An arginine projects from a helix of the target, an EthD family reductase, within hydrogen-bonding reach of both chains of an antibody Fv. Leucines and acidic residues follow it along the helix, and a neighbouring patch surrounds a tyrosine.

Target sequence: MIKITFCLTRLPHLSREAFQTYWRETHAPLVAARAELLKIRRYVQSHTLPDEAFAGLAASRAGPPAYDGVAELWWDRIEDLGSDDPAARRAGLELLEDERNFIDLAKSPIFLVEEHEIVRR

Starting Fv: VH: QVQLVQSGAEVKKPGASVKVSCKAFGYTFTDSTIHWVRQAPGQGLEWVGWIHPKWGFTNYAQKFQGRVTMTRDTSISTAYMELSRLRSDDTAVYYCARFDIDSLGFDIWGQGTMVTVSS VL: DIQMTQSPSSVSASVGDRVTIACRASESVGEWLNWYQQRPGKAPQLLINAADSLHSGVPSRFSGSGSGTDFTLTINSLQPEDFATYYCQQGFKYPLTFGGGTKLEIK

Here is the predicted structure of the unmutated complex.
Amino acid sequence: MIKITFCLTRLPHLSREAFQTYWRETHAPLVAARAELLKIRRYVQSHTLPDEAFAGLAASRAGPPAYDGVAELWWDRIEDLGSDDPAARRAGLELLEDERNFIDLAKSPIFLVEEHEIVRR
Amino acid sequence: QVQLVQSGAEVKKPGASVKVSCKAFGYTFTDSTIHWVRQAPGQGLEWVGWIHPKWGFTNYAQKFQGRVTMTRDTSISTAYMELSRLRSDDTAVYYCARFDIDSLGFDIWGQGTMVTVSS
Amino acid sequence: DIQMTQSPSSVSASVGDRVTIACRASESVGEWLNWYQQRPGKAPQLLINAADSLHSGVPSRFSGSGSGTDFTLTINSLQPEDFATYYCQQGFKYPLTFGGGTKLEIK
């Protein structure tokens, strides 16, 4: 199983609330409608809480500002990401185009990960 | 039938503002972004920016940042573009266009609004 | 900004001819390349999206090809109604940018 992690920065003039609401209410249904065609096994949106909810945690590490959310998507195999099916390629382009409506793509890292479960309780 | 209908021609003096309207018919106005594109006489096309009618989100080309404001009124399916501190090189036909995600492009255009800026 | 360069800037051709218009991007735009037709005094109309996908209702004599930086619009068997200016447009990066246009004149 392979996972994409996509760390999202909102467009400069959006509030975090407006960004997260668009993401859940407008973008998420577009992904869900295309999930079978794109072979997505799991899609999770992690919405960043208000900064005051984790201010001490963040301050103790002196790190960069938090992202506004993290998208995580799972596939069975890496080969499923690069489908030659024209319909699957078109679906991917449509989702990317909707991302431009609310995501600052140039400030939003996207990368592949291999998960290592260290603790299960 | 799907269409965008724009307000009529405007003549303005330098330093004034203009507000162009764009009314949508025949589709769900809130489902697609509205872009604004201008064309100076005898010249090519220049992208100004977009508005998302449902959310009111905007994105402006840096060239227009600080002078352009895009708004909408969803109750009458109408988008607006206001350009302030007009100068003679703002003379152009201003188009609104729907960006359709299924077409990945500007699939419906308004008829254009001529804005003339002269002393 | 991504600069879009069209060539030629104008072309004269006869009805029935094949015409090819080139568009070059200053950096890769992947498949995010659209073609528009603008008849005199009219708004632009979408012809081709995603480099090679024909928009609904566009005659099959129009076709697009290319990816990355080099793109081509081809008109087979030119018709009198094809007298227009043609623009390419990249949708990869803001600001969205158009080519300078190619004016097609029918002899």
């Amino acid at each position: 199983m392979i996972k994409i992690t996509f760390c999202l920065t909102r467009l400069p003039h959006l509030s975090r609330e407006a960004f997260q609401t668009y993401w859940r209410e407008t973008h998420a249904p577009l992904v869900a409608a295309r999930a079978e065609l794109l072979k997505i096994r799991r899609y999770v949106q992690s919405h960043t809480l208000p900064d005051e909810a984790f201010a001490g945690l963040a301050a103790s590490r002196a790190g960069p500002p938090a992202y506004d959310g993290v998208a995580e998507l799972w596939w069975d195999r890496i080969e499923d990401l690069g489908s030659d099916d024209p319909a699957a390629r078109r679906a991917g382009l449509e989702l990317l185009e909707d991302e431009r409506n609310f995501i600052d793509l140039a400030k939003s890292p996207i990368f592949l990960v291999e998960e290592h479960e260290i603790v299960r309780r | 039938q799907v269409q965008l209908v724009q307000s009529g021609a405007e003549v303005k003096k330098p330093g004034a503002s203009v507000k162009v309207s764009c009314k949508a018919f025949g589709y769900t106005f809130t489902d697609s972004t509205i872009h604004w594109v201008r064309q100076a006489p005898g010249q090519g096309l220049e992208w100004v920016g977009w508005i998302h009618p449902k959310w009111g989100f905007t994105n402006y080309a840096q060239k227009f940042q600080g002078r352009v404001t895009m708004t909408r009124d969803t109750s009458i399916s109408t988008a607006y573009m206001e350009l302030s501190r007009l100068r003679s090189d703002d003379t152009a036909v201003y188009y609104c266009a729907r960006f359709d995600i299924d077409s990945l492009g500007f699939d419906i255009w308004g008829q254009g609004t001529m804005v003339t800026v002269s002393s | 900004d991504i600069q879009m360069t069209q060539s030629p800037s104008s072309v004269s051709a006869s009805v029935g001819d094949r015409v090819t218009i080139a568009c070059r991007a200053s950096e890769s735009v992947g498949e995010w390349l659209n073609w528009y037709q603008q008849r005199p005094g009219k708004a632009p109309q979408l012809l081709i999206n995603a480099a090679d996908s024909l928009h609904s209702g566009v005659p099959s004599r129009f076709s697009g090809s290319g990816s990355g930086t080099d793109f081509t619009l081809t008109i087979n068997s030119l018709q009198p109604e094809d007298f227009a200016t043609y623009y390419c447009q990249q949708g990869f990066k803001y600001p969205l940018t158009f080519g300078g246009g190619t004016k097609l004149e029918i002899k």

All structures and binding effects described here are computed and would need to be confirmed by experiment. Numbering is sequential along each chain and follows no antibody scheme. Antibody residues are labelled heavy-chain or light-chain.

In the starting model, the arginine, target Arg90, meets heavy-chain CDR-H3 and the light-chain framework, while aromatic residues of CDR-H2 cover target Tyr22. Each mutant is made from and compared with the reference, the best design so far, which is initially the starting Fv.

Heavy-chain Thr33 to Gly is predicted to diminish binding. This CDR-H1 threonine only grazes target Asn101, and the mutant cannot be placed reliably. So faint a contact explains little, although glycine may loosen the loop.

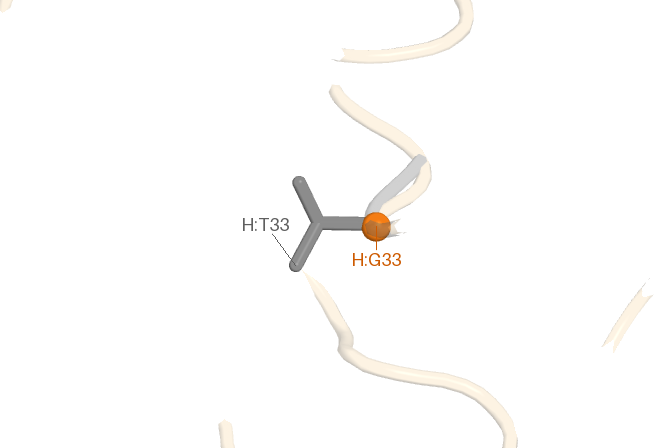
Heavy-chain Thr33 to Gly, with the old binder overlaid on the new pose, the old side chain gray and the new residue orange; target residues, blue elsewhere, are too distant to draw. Here and below, any dashes link polar atoms that lie close in one sampled model; the text goes by what most predictions agree on, which may be fewer bonds.

Heavy-chain Phe99 to Leu is predicted to boost binding greatly, and the mutant becomes the reference. Either side chain at this CDR-H3 position rests against target Glu97. The gains lie elsewhere: heavy-chain His52 now reaches target Asn101, and heavy-chain Ile101 adds target Leu30 and Glu97. Replacing the rigid ring with a smaller hydrophobic group may let these neighbours settle closer.

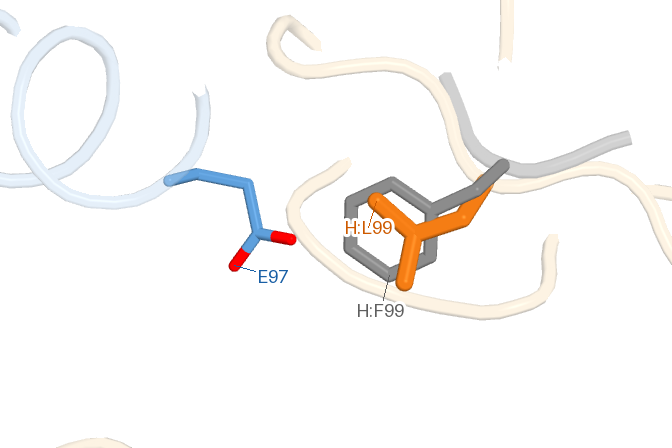
Heavy-chain Phe99 to Leu, beside target Glu97.

Heavy-chain Asp102 to Ser is expected to give a stronger binder and is carried forward. In the reference, this CDR-H3 aspartate forms a salt bridge with target Arg34 but also lies near the negative charge of target Glu94. Serine removes both interactions and keeps the backbone hydrogen bond to target Arg90. Relief from repulsion appears to outweigh the lost salt bridge.

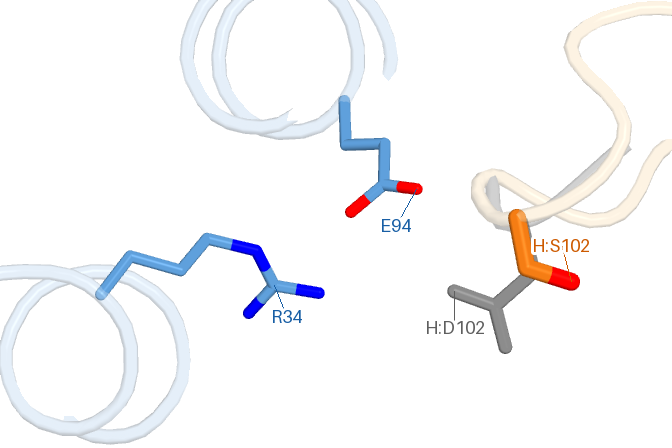
Heavy-chain Asp102 to Ser, with target Arg34 and Glu94.

The mutant combining heavy-chain Leu104 to Tyr with light-chain Asn49 to Asp is predicted to bind far more weakly. The CDR-H3 leucine nestles among target Arg90, Leu93, Glu94 and Glu97, while the framework asparagine hydrogen-bonds to Arg90. No dependable complex emerges for the mutant. Tyrosine may be too bulky here, but the effects of the edits cannot be separated.

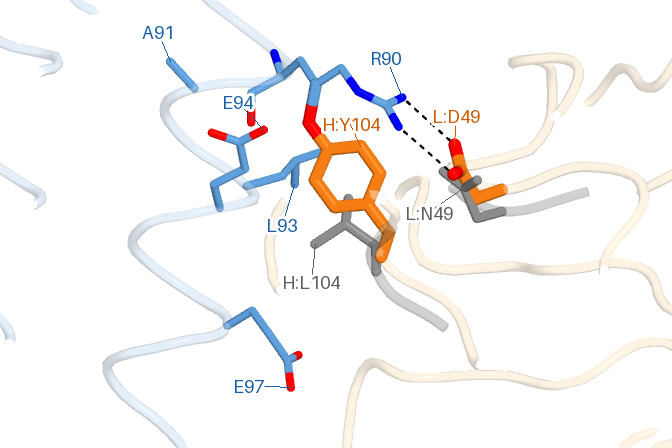
Heavy-chain Leu104 to Tyr and light-chain Asn49 to Asp, with target Arg90, Leu93, Glu94 and Glu97.

Heavy-chain Ile101 to Val is predicted to diminish binding sharply. From CDR-H3, isoleucine spans target Leu30, Glu94, Glu97 and Asp98, whereas valine retains only Asp98. Both are hydrophobic and β-branched, so the difference probably lies in reach: the extra carbon of isoleucine helps it meet the leucine and the nonpolar stems of the glutamates.

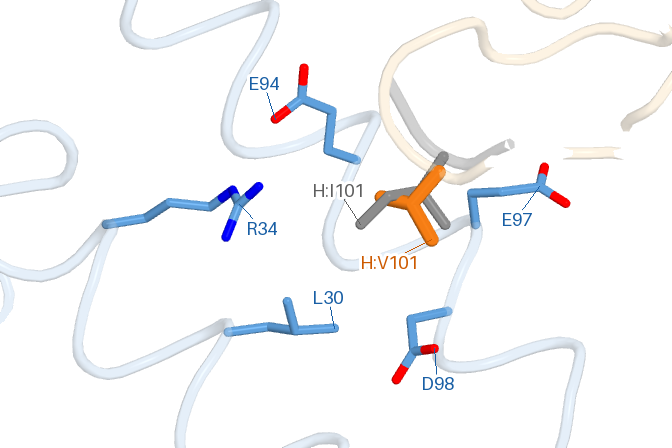
Heavy-chain Ile101 to Val, among target Leu30, Arg34, Glu94, Glu97 and Asp98.

With heavy-chain Leu104 to Pro, the Fv is expected to be a much weaker binder. Proline makes no lasting contact with the helix that leucine covers. Target Arg90 also loses its hydrogen bonds to heavy-chain Ser102 and light-chain Asn49, and heavy-chain Phe57 parts from target Phe102. These wider losses suggest that the constrained proline backbone distorts the loop.

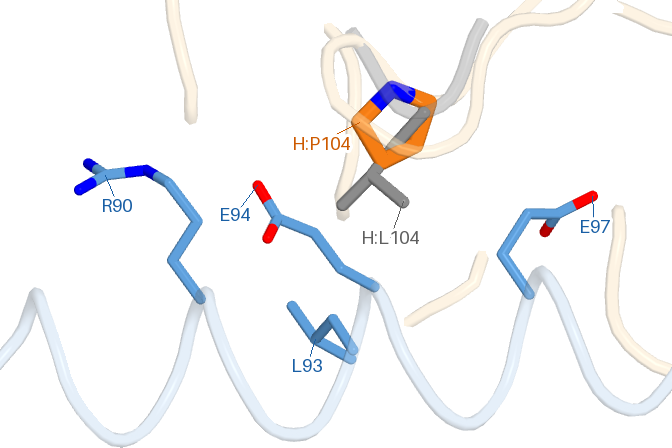
Heavy-chain Leu104 to Pro, facing target Arg90, Leu93, Glu94 and Glu97.

Together, heavy-chain Phe57 to Tyr and light-chain Tyr94 to Phe are predicted to diminish binding greatly. The CDR-H2 phenylalanine lies against target Leu14, Ala18, Tyr22 and Phe102, while the CDR-L3 tyrosine only brushes target Arg100. An added hydroxyl could be costly in the largely nonpolar patch, but the mutant's placement is uncertain and neither edit is tested alone.

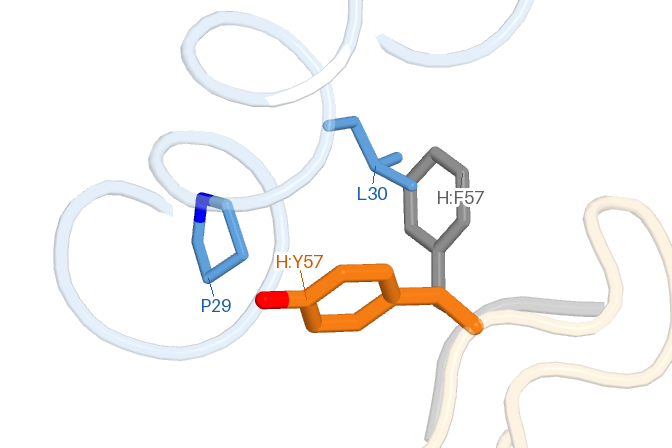
Heavy-chain Phe57 to Tyr, with the old binder overlaid on the new pose near target Pro29 and Leu30.

The heavy-chain His52 to Phe mutant is predicted to bind much more weakly. This CDR-H2 histidine contacts target Tyr22 and Asn101, and its replacement yields no trustworthy arrangement. A compact, polar ring may suit the space beside an amide better than a larger, nonpolar one.

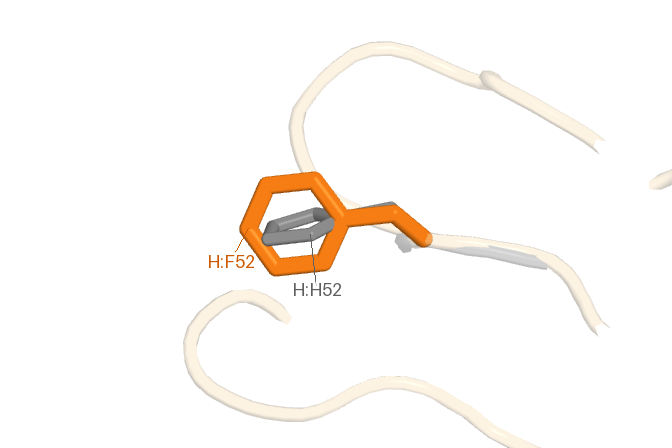
Heavy-chain His52 to Phe, with the old binder overlaid on the new pose and no target residue near enough to draw.

Light-chain Phe92 to Gly is predicted to leave binding about the same, so the reference keeps phenylalanine. This CDR-L3 position hydrogen-bonds to target Arg100 through its backbone, as glycine still does, which suggests that the ring contributes little. Heavy-chain Trp55 gains contact with target Glu25, without a clear net benefit.

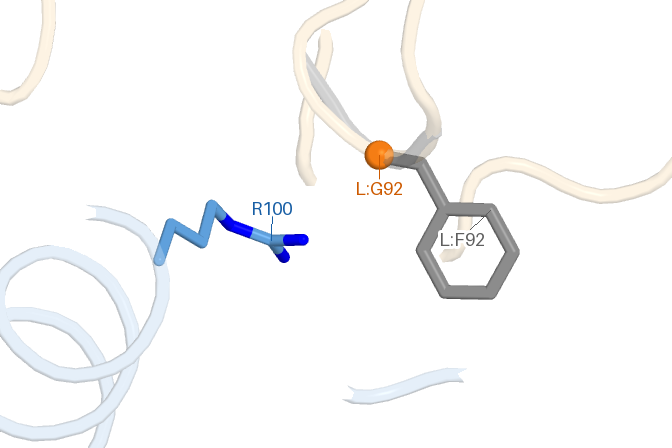
Light-chain Phe92 to Gly, beside target Arg100.

Light-chain Gly91 to Pro is expected to produce a far weaker binder. The CDR-L3 glycine has only marginal contact with target Arg100, and the mutant has no reliably modelled position, so contacts do not explain the loss. Proline may forbid a backbone shape that glycine allows.

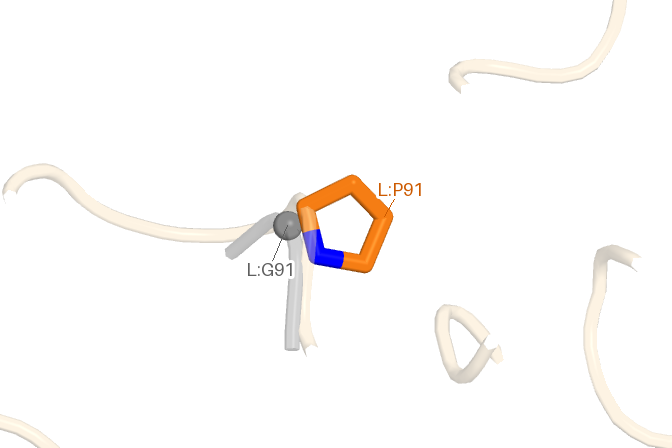
Light-chain Gly91 to Pro, with the old binder overlaid on the new pose and no target residue within drawing range.

Pairing heavy-chain Ser102 to Asp with light-chain Asn49 to Gln is predicted to diminish binding severely. Aspartate keeps the backbone bond to target Arg90 but returns a negative charge to the vicinity of target Glu94. The longer glutamine loses the asparagine's hydrogen bond and scarcely meets Arg90. The earlier comparison of aspartate and serine implicates the charge, while the share due to glutamine remains unknown.

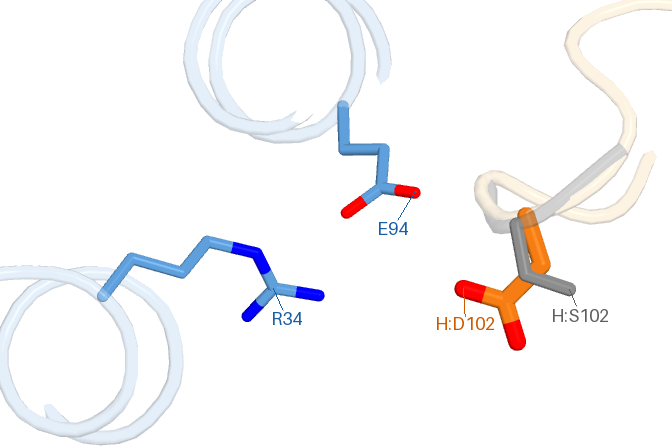
Heavy-chain Ser102 to Asp, with target Arg34 and Glu94.

An Fv carrying heavy-chain Phe57 to Met and light-chain Gly91 to Ala is predicted to bind far more weakly. Its bound arrangement is uncertain. Flexible methionine may cover the patch around target Leu14 and Tyr22 less well than a flat ring, and alanine may crowd the loop near target Arg100. Either edit, or both, could be responsible.

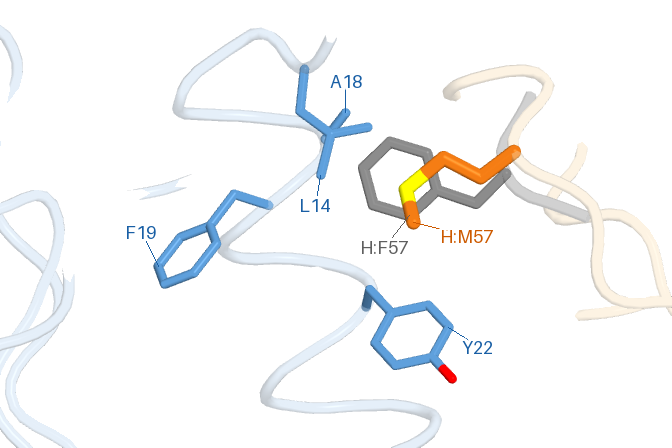
Heavy-chain Phe57 to Met, with the old binder overlaid on the new pose near target Leu14, Ala18, Phe19 and Tyr22.

Heavy-chain Ser102 to His with heavy-chain Leu104 to Tyr is expected to make a much weaker binder. In the reference, serine bonds to target Arg90 through its backbone and leucine lies along the same helix. The mutant cannot be positioned with confidence. Both mutants containing this tyrosine fare poorly, which is consistent with crowding, but neither isolates it.

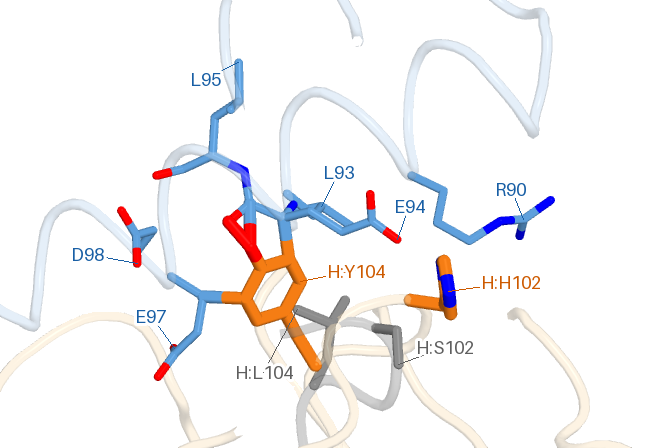
Heavy-chain Ser102 to His and Leu104 to Tyr, with target Arg90, Leu93, Glu94, Glu97 and Asp98.

Heavy-chain Ser103 to Glu and light-chain Trp32 to Leu are together predicted to boost binding, and both enter the reference. In CDR-H3, glutamate, like serine, only skims target Arg90. In CDR-L1, leucine keeps the tryptophan's contact with target Leu93 but gives up target Leu96 and Glu97, while light-chain Tyr94 now rests on target Arg100. The smaller residue may let the light chain settle differently, or glutamate may attract the arginine from a distance; neither edit can be credited alone.

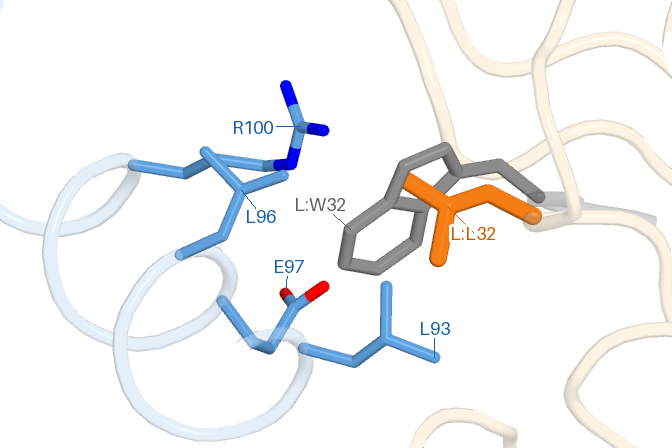
Light-chain Trp32 to Leu, with target Leu93, Leu96, Glu97 and Arg100.

The heavy-chain Leu104 to Ser mutant is predicted to bind more weakly. Packing against target Arg90, Leu93, Glu94 and Glu97 shrinks to glancing contact with Leu93 and Glu97. Elsewhere, target Arg89 gains a backbone hydrogen bond with light-chain Ala50 and a salt bridge with light-chain Asp52, and light-chain Tyr94 bonds to the backbone of target Arg100. These polar gains apparently do not repay the lost hydrophobic cover.

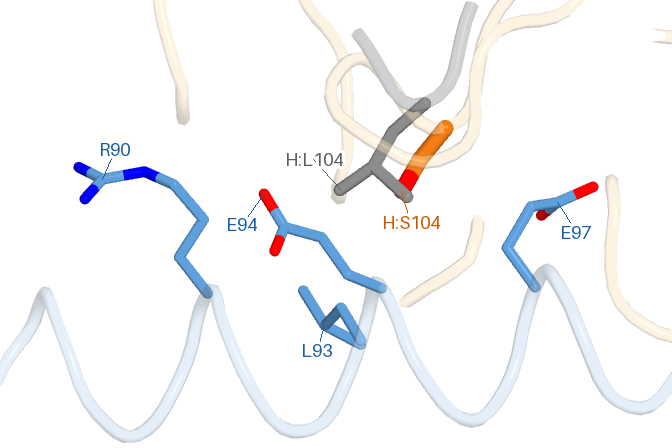
Heavy-chain Leu104 to Ser, facing target Arg90, Leu93, Glu94 and Glu97.

Combining heavy-chain Ser102 to Thr with light-chain Asn49 to Tyr is predicted to diminish binding. Both positions keep their hydrogen bonds to target Arg90, and tyrosine also lies against it. Light-chain Asp52 gains a salt bridge to target Arg89 and light-chain Tyr94 a bond to the backbone of target Arg100, but heavy-chain Phe57 loses target Phe102. The contacts do not readily explain the outcome.

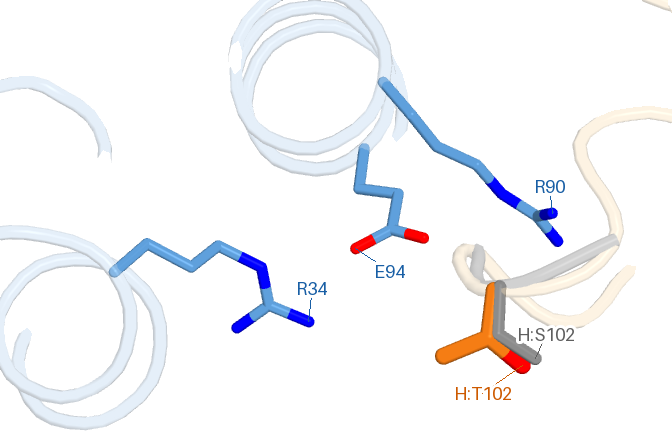
Heavy-chain Ser102 to Thr, with target Arg34, Arg90 and Glu94.

The best design overall carries heavy-chain Phe99 to Leu, Asp102 to Ser and Ser103 to Glu, together with light-chain Trp32 to Leu. It is predicted to bind far more tightly than the starting Fv, and its interface is modelled with confidence.

Final Fv: VH: QVQLVQSGAEVKKPGASVKVSCKAFGYTFTDSTIHWVRQAPGQGLEWVGWIHPKWGFTNYAQKFQGRVTMTRDTSISTAYMELSRLRSDDTAVYYCARLDISELGFDIWGQGTMVTVSS VL: DIQMTQSPSSVSASVGDRVTIACRASESVGELLNWYQQRPGKAPQLLINAADSLHSGVPSRFSGSGSGTDFTLTINSLQPEDFATYYCQQGFKYPLTFGGGTKLEIK

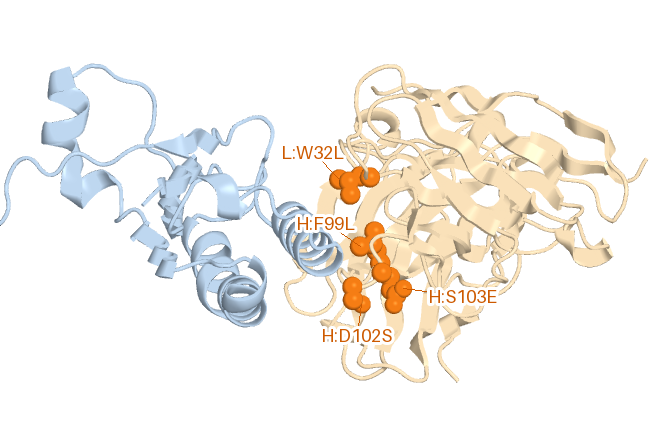
The final complex, with the target pale blue, the binder pale orange and side chains that differ from the start shown as orange spheres.

Against this target, the predictions favor a CDR-H3 with closely fitted aliphatic side chains: heavy-chain Leu99 on target Glu97, heavy-chain Ile101 reaching target Leu30, and heavy-chain Leu104 along the helix from target Arg90 to Glu97. Near target Glu94, they prefer the small, neutral heavy-chain Ser102. The adjoining surface is carried by CDR-H2 rings, with heavy-chain His52 and Phe57 best retained around target Tyr22, alongside the untested heavy-chain Trp50 and Trp55.

The favored design also holds the target's arginines with polar groups: light-chain Glu31 pairs with Arg89, light-chain Asn49 bonds to Arg90, and the CDR-L3 backbone bonds to Arg100. Light-chain Gly91 is best kept, the ring of light-chain Phe92 appears dispensable, and light-chain Leu32 and heavy-chain Glu103 are supported only as a pair. The predictions argue against glycine at heavy-chain position 33, phenylalanine at 52 or 99, shorter side chains at 101 or 104, and aspartate at 102, as well as proline at heavy-chain 104 or light-chain 91. Added polar contacts are not expected to make up for lost packing along the helix.